Researcher: An arginine on one of the target's helices meets a cluster of binder side chains. What surrounds it in this GNAT family N-acetyltransferase from Cytophagales?

The target sequence is MKILFETERIQLREMCEEDWTNVFQMNTSPEVMRLIGDGKIKTETEERTGFTRILQNYHTGTGLGIWAVVERNNNLFIGAAGITPLAETNEFQIGYRLQEHYWGQGYATEIAKGLVEYSFVQLHLDRITATTNRNNYASIRVLEKAGFRLEKTIMSANWPMNYFVLTKH

The starting minibinder is MKKIKIELTEEESVEAMEIVLDQLLYYVEKYGDEDPTAKILRSIFLKLKEAQGFSYLVNVKFFKEFKKDYGWV

Predicted complex (target, then binder):
Amino acid sequence: MKILFETERIQLREMCEEDWTNVFQMNTSPEVMRLIGDGKIKTETEERTGFTRILQNYHTGTGLGIWAVVERNNNLFIGAAGITPLAETNEFQIGYRLQEHYWGQGYATEIAKGLVEYSFVQLHLDRITATTNRNNYASIRVLEKAGFRLEKTIMSANWPMNYFVLTKH
Amino acid sequence: MKKIKIELTEEESVEAMEIVLDQLLYYVEKYGDEDPTAKILRSIFLKLKEAQGFSYLVNVKFFKEFKKDYGWV
């Protein structure tokens, strides 16, 4: 099991089969999903297929992907985060999801800042992006705190999204 | 030990990445991540990725299906 990075309170680590129940519960929570894309909840089969691909991806060695976010003190699963290709582009986006219980505690900002550092230092990227639903004001603030600037609106899977950019100096 | 240099078009490199990745994932599933053949395949895949950079990964089927709707936040 490989650790991507740690912050003061959290660790991003590779997912394992034991994370499935937590990932599935998070990804089928209406409160979590209403702020992500069009808000639709996938079937269990669709979520399982995606979970399998996340695990397979760790073997590619690219350093891209989706990781479990855990609280360092108790190793409890609190969410998922990563850096993945931005569809239909040659760009890469960071992202995160947190179980509702962990909202409003600054975890998202720690995640975003950690992913920025990982992207620039470990992946040697010069430019990264992030997208949010236009009504996801909490995540807009998180991205601004992490240094991203809103650049435009784009269409992602026929759904309008804010498009944020951060360039390495 | 002996290094071989070749020139590939972008299309040739993407196709090579497709084939090598499919075989890498097969060997990992069947024989494990530390299998000698899996290690060689991963090395080849990463060299092809380095030659093209991260941006061309979106043209590889596995990463296309890595869901553009892994919408975050």

Modeller: That is Arg53, met by Phe62, Glu65 and Phe66 of the binder's third helix. The binder's first two helices lie along target Gln56 to Thr62, and its tail reaches the strand carrying Tyr96. All structures and outcomes here are computed, not measured.

Researcher: What comes of changing binder leucine 24 to tryptophan, glutamate 65 to threonine and phenylalanine 66 to arginine?

Modeller: The design is computed to be strongly unfavorable, with no reliable placement. Leu24 only grazed the target, but Glu65 formed a salt bridge with target Arg53, and Phe66 lay against Arg53, Ile54 and Asn57. Removing an acid and adding a positive charge there may cause repulsion.

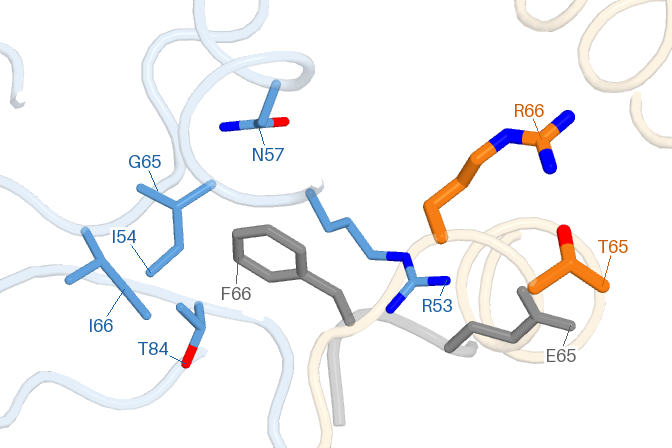
Phenylalanine 66 to arginine and glutamate 65 to threonine, overlaid on the earlier pose near target Arg53, with old side chains gray, new ones orange and target residues blue. Here and below, any dashes link polar atoms that lie close in one sampled model; a bond that most other predictions lack is treated as absent in the text.

Researcher: And phenylalanine 63 to tyrosine?

Modeller: The calculation favors it, making it the running best. Phe63 rested on target Thr60. Tyr63 hydrogen-bonds to target Asn57, Thr60 and Thr62 and reaches Leu64 and Pro85, so its hydroxyl seems to suit this partly polar patch.

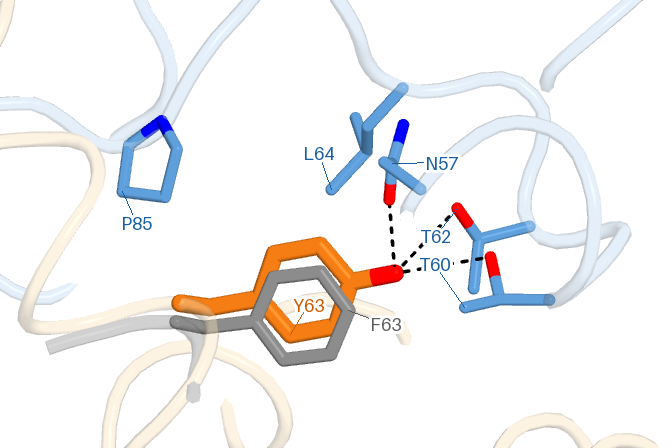
Phenylalanine 63 to tyrosine, with target Asn57, Thr60 and Thr62.

Researcher: How about leucine 25 to phenylalanine with phenylalanine 62 to proline?

Modeller: That design is less likely to bind, by the model, and is dropped. Phe25 adds target Thr60 to its Gln56 contact, but Pro62 merely brushes Asn57, where the ring covered target Arg53, Gln56 and Asn57. Proline may also disturb the helix.

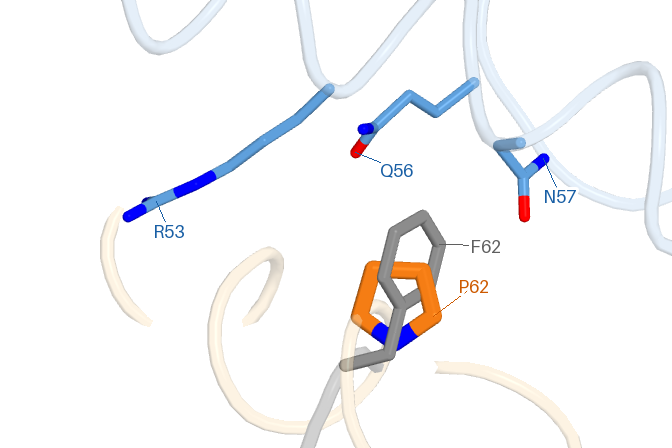
Phenylalanine 62 to proline, with target Arg53, Gln56 and Asn57.

Researcher: Lysine 67 to glutamine, together with valine 73 to isoleucine?

Modeller: The pair is computed to be favorable, and both carry forward. Gln67, in the third helix, keeps target Ala87 and adds Pro85. At the tail's tip, Ile73 keeps target Tyr96 but loses Ile36 and Ser139. These contacts don't clearly explain the gain.

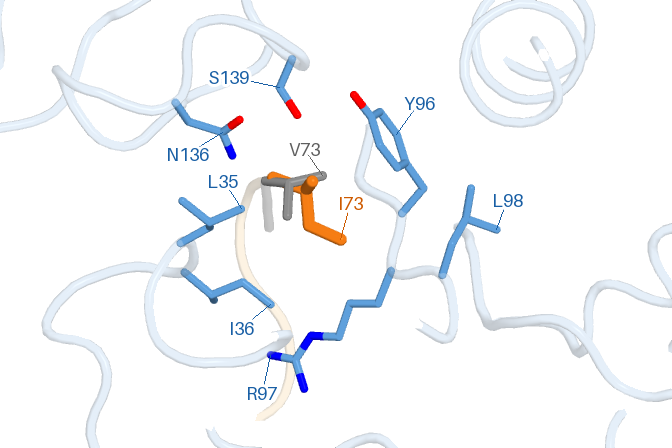
Valine 73 to isoleucine, with target Ile36, Tyr96 and Ser139.

Researcher: What about leucine 24 to lysine and glutamine 67 to arginine?

Modeller: They are strongly disfavored by the calculation, which finds no dependable pose. Leu24 hardly met target His59 and Thr60, so it may instead support the binder's fold. Arginine might also fit poorly where Gln67 lay against target Pro85 and Ala87.

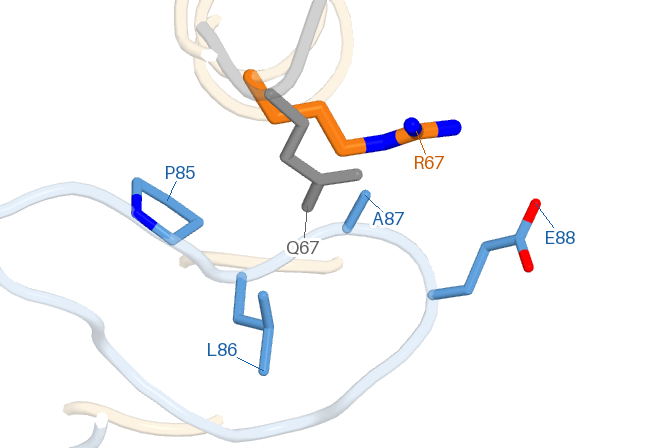
Glutamine 67 to arginine, with target Pro85 and Ala87.

Researcher: Suppose phenylalanine 54 goes to arginine and valine 58 to alanine.

Modeller: By the model, this is more likely to bind, and it becomes the running best. In this binder loop, Arg54 leaves the hydrophobic patch of target Leu64, Phe92, Leu123 and Leu125 and just skims Asn90. Ala58 trades target Pro85, Asn90 and Phe92 for Ala87. Binder Phe45, Lys49 and Leu57 gain contacts, so the binder may settle differently.

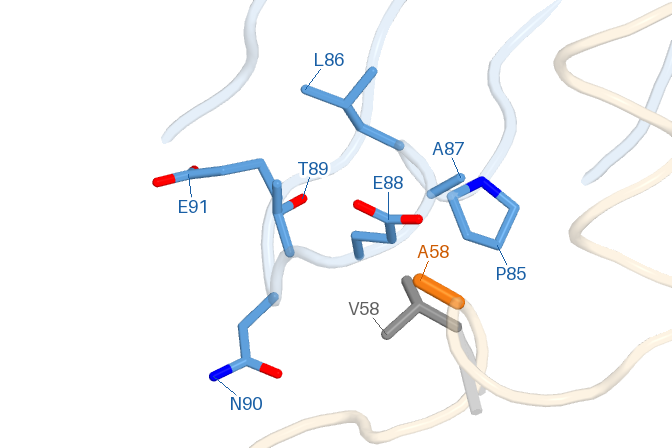
Valine 58 to alanine, with target Pro85, Ala87 and Asn90.

Researcher: And arginine 42 to leucine with arginine 54 to tyrosine?

Modeller: The calculation disfavors them, so both arginines stay. Tyr54 returns to that hydrophobic patch and hydrogen-bonds to target Thr62's backbone. Leu42, in the second helix, still touches target Thr60 but cannot make arginine's hydrogen bond to the His59 backbone, which may be the cost.

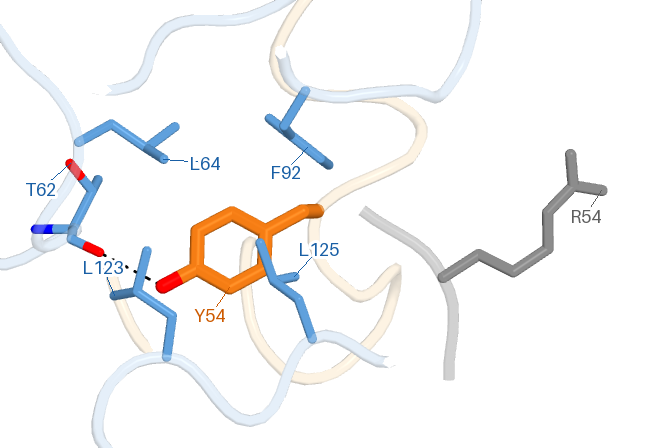
Arginine 54 to tyrosine, with the old binder overlaid on the new pose near target Thr62, Leu64 and Phe92.

Researcher: What does tryptophan 72 to serine do?

Modeller: It is computed to be neutral and isn't kept. The tail's ring lay against target Ile36, Gly37, Ser156 and Met161. Serine hydrogen-bonds to the Gly37 backbone and touches Thr131, so bulk seems unnecessary here.

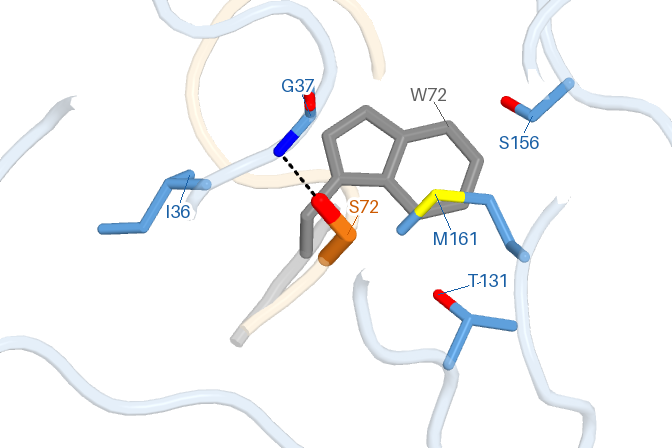
Tryptophan 72 to serine, with target Ile36, Gly37 and Thr131.

Researcher: Lysine 3 to threonine, aspartate 33 to asparagine and tyrosine 70 to phenylalanine?

Modeller: The calculation is about indifferent, and the running best stands. Position 3 makes no lasting contact either way, and Asn33 preserves the hydrogen bond to target His59. In the tail, Phe70 gives up tyrosine's bond to target Asn27 and trades Ile54 for Ala80.

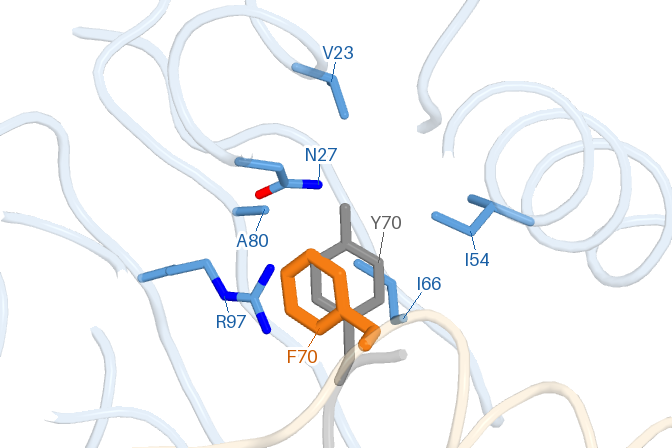
Tyrosine 70 to phenylalanine, with target Asn27, Ile54 and Ala80.

Researcher: How do valine 60 to leucine, phenylalanine 66 to methionine and tyrosine 70 to phenylalanine fare?

Modeller: Together they are favored by the calculation, giving a new running best. Binder position 60 stays off the target. Met66 keeps target Arg53, Asn57 and Ile66 but releases Ile54 and Thr84, while Phe70 sits against Ile54, Ile66, Ala80 and Arg97. Binder Lys64 gains a salt bridge to target Glu88. Flexible methionine may help the ring settle, but no change is isolated.

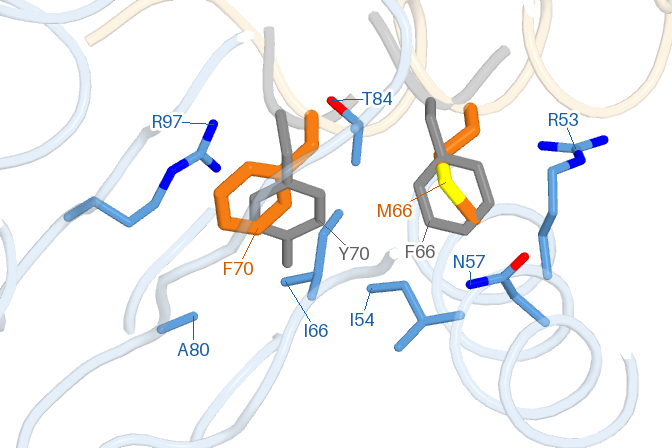
Tyrosine 70 to phenylalanine and phenylalanine 66 to methionine, with target Ile54, Ile66 and Ala80.

Researcher: What of phenylalanine 45 to leucine with phenylalanine 62 to tyrosine?

Modeller: The model makes that much less likely to bind, so it is dropped. Leu45, in the second helix, nearly loses target Thr60. Tyr62 hydrogen-bonds to the backbone of target Arg53 and Asn57 but leaves Gln56, and binder Tyr63 stops packing against Asn57. The new bonds apparently don't repay the lost packing.

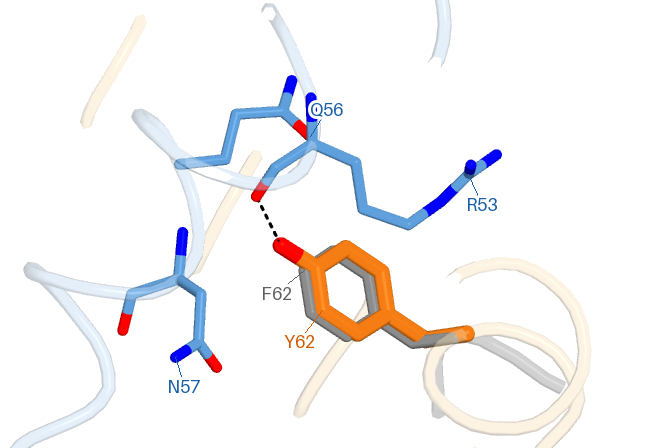
Phenylalanine 62 to tyrosine, with target Arg53, Gln56 and Asn57.

Researcher: Arginine 42 to glutamate, aspartate 69 to glutamate and tryptophan 72 to tyrosine?

Modeller: That set is computed to be strongly unfavorable. Glu69 keeps the salt bridge to target Arg53, and Tyr72 moves from target Gln93 to contacts including a hydrogen bond with Ser156. But Glu42 and binder Asp33 both lose their hydrogen bonds to target His59, making the charge reversal a plausible cause.

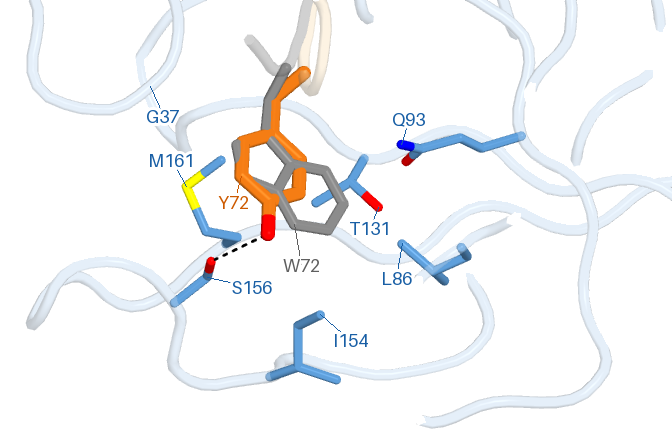
Tryptophan 72 to tyrosine, with target Gln93, Ser156 and Met161.

Researcher: And tryptophan 72 to glycine?

Modeller: Binding is about as likely, by the model, and tryptophan stays. The ring rested on target Gln93, whereas glycine only skims it and its surroundings. Again this side chain looks dispensable.

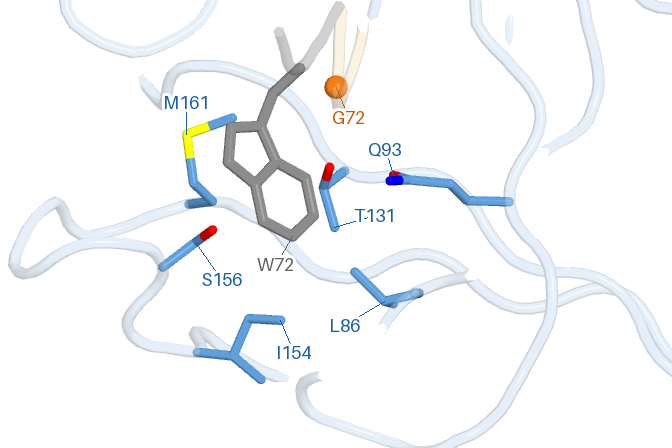
Tryptophan 72 to glycine, with target Gln93, Thr131 and Met161.

Researcher: Lysine 49 to glycine, plus glycine 71 to alanine?

Modeller: The pair is computed to make little difference and isn't kept. Position 49 loses target Thr62, while the tail's Ala71 turns a faint contact with target Arg97 into a backbone hydrogen bond. The effects may cancel, or both be small.

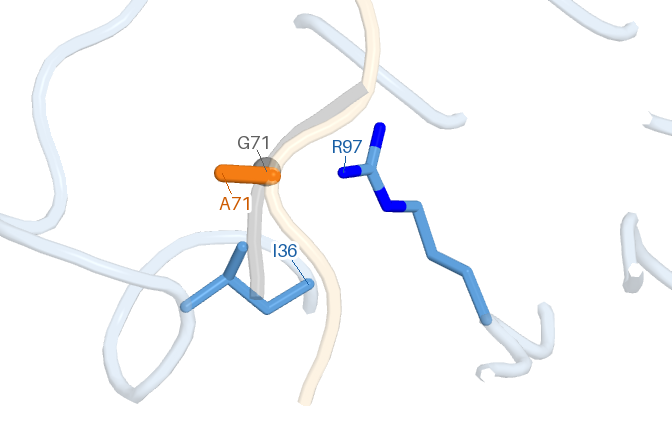
Glycine 71 to alanine, with target Ile36 and Arg97.

Researcher: What happens with glutamine 67 to tryptophan and phenylalanine 70 to methionine?

Modeller: The calculation strongly disfavors them. Gln67 hydrogen-bonded to target Gln93 and the Ala87 backbone, whereas Trp67 lies against target Ile66 and Thr84 without those bonds. Met70 gains a backbone bond to target Arg97 but loses Ile54 and Ala80. Either loss could matter.

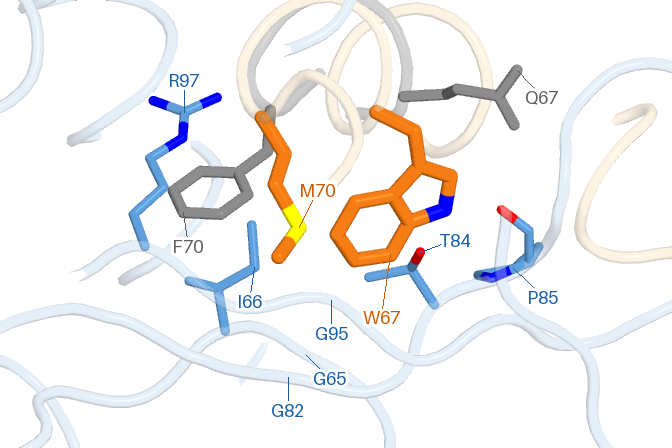
Phenylalanine 70 to methionine and glutamine 67 to tryptophan, with target Ile66, Thr84 and Arg97.

Researcher: And phenylalanine 62 to alanine?

Modeller: It is far less likely to bind, by the model. Alanine scarcely reaches target Arg53 and leaves Gln56 and Asn57 uncovered. As this change comes alone, it is good evidence that the ring anchors the predicted interface.

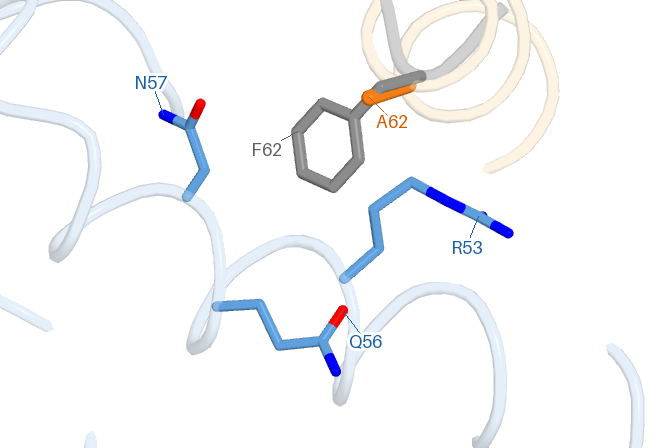
Phenylalanine 62 to alanine, with target Arg53, Gln56 and Asn57.

Researcher: What about methionine 66 to phenylalanine, phenylalanine 70 to tyrosine and isoleucine 73 to valine?

Modeller: These reversions are computed to be unfavorable and are dropped. Phe66 regains target Ile54 and Thr84, Tyr70 bonds to Asn27 but leaves Ala80, and Val73 swaps Tyr96 for Thr132. Binder Gln67 loses its bond to target Ala87, so the bulkier rings may shift the helix.

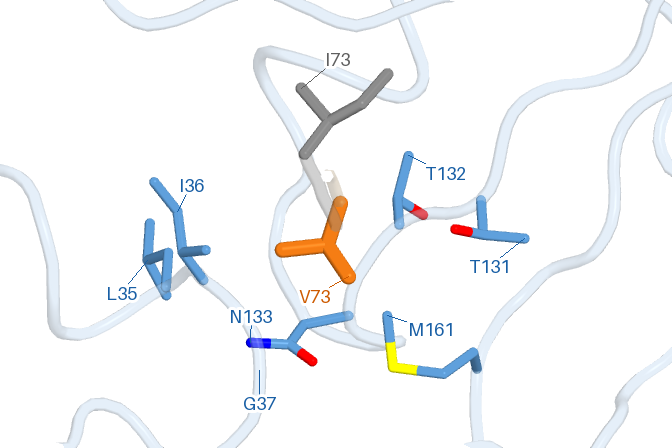
Isoleucine 73 to valine, with target Ile36, Thr131 and Thr132.

Researcher: Which design is best overall?

Modeller: The one combining Arg54, Ala58, Leu60, Tyr63, Met66, Gln67, Phe70 and Ile73. The calculation favors it greatly over the start and is confident in its interface.

Its sequence is MKKIKIELTEEESVEAMEIVLDQLLYYVEKYGDEDPTAKILRSIFLKLKEAQGRSYLANLKFYKEMQKDFGWI

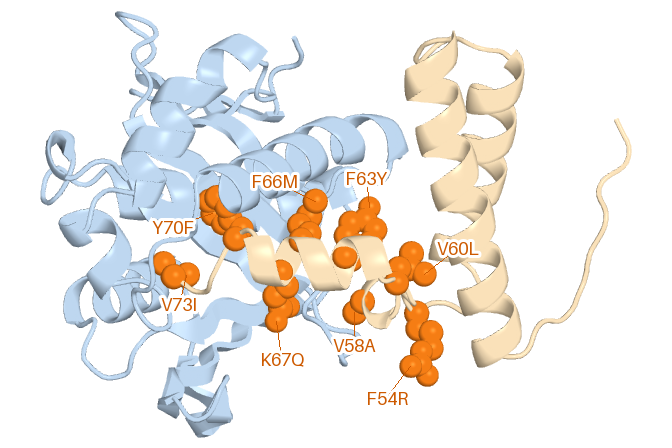
The final complex, with the target pale blue, the binder pale orange and side chains that differ from the start as orange spheres.

Researcher: So what does this target want from a binder?

Modeller: The predictions favor a helix with phenylalanine at 62, covering target Arg53, Gln56 and Asn57, and tyrosine at 63, hydrogen-bonding to Asn57. From grouped changes, they also suggest methionine at 66 and phenylalanine at 70 around target Ile66, glutamine at 67 by Ala87 and Gln93, acids near Arg53, and arginine at 42 for the His59 backbone. Binder position 72 tolerates small residues, and 54 needn't be hydrophobic.

They argue against shrinking Phe62 and, less directly, against replacing Arg42 or Leu24, putting arginine or tryptophan at 67, or facing target Arg53 with a positive charge.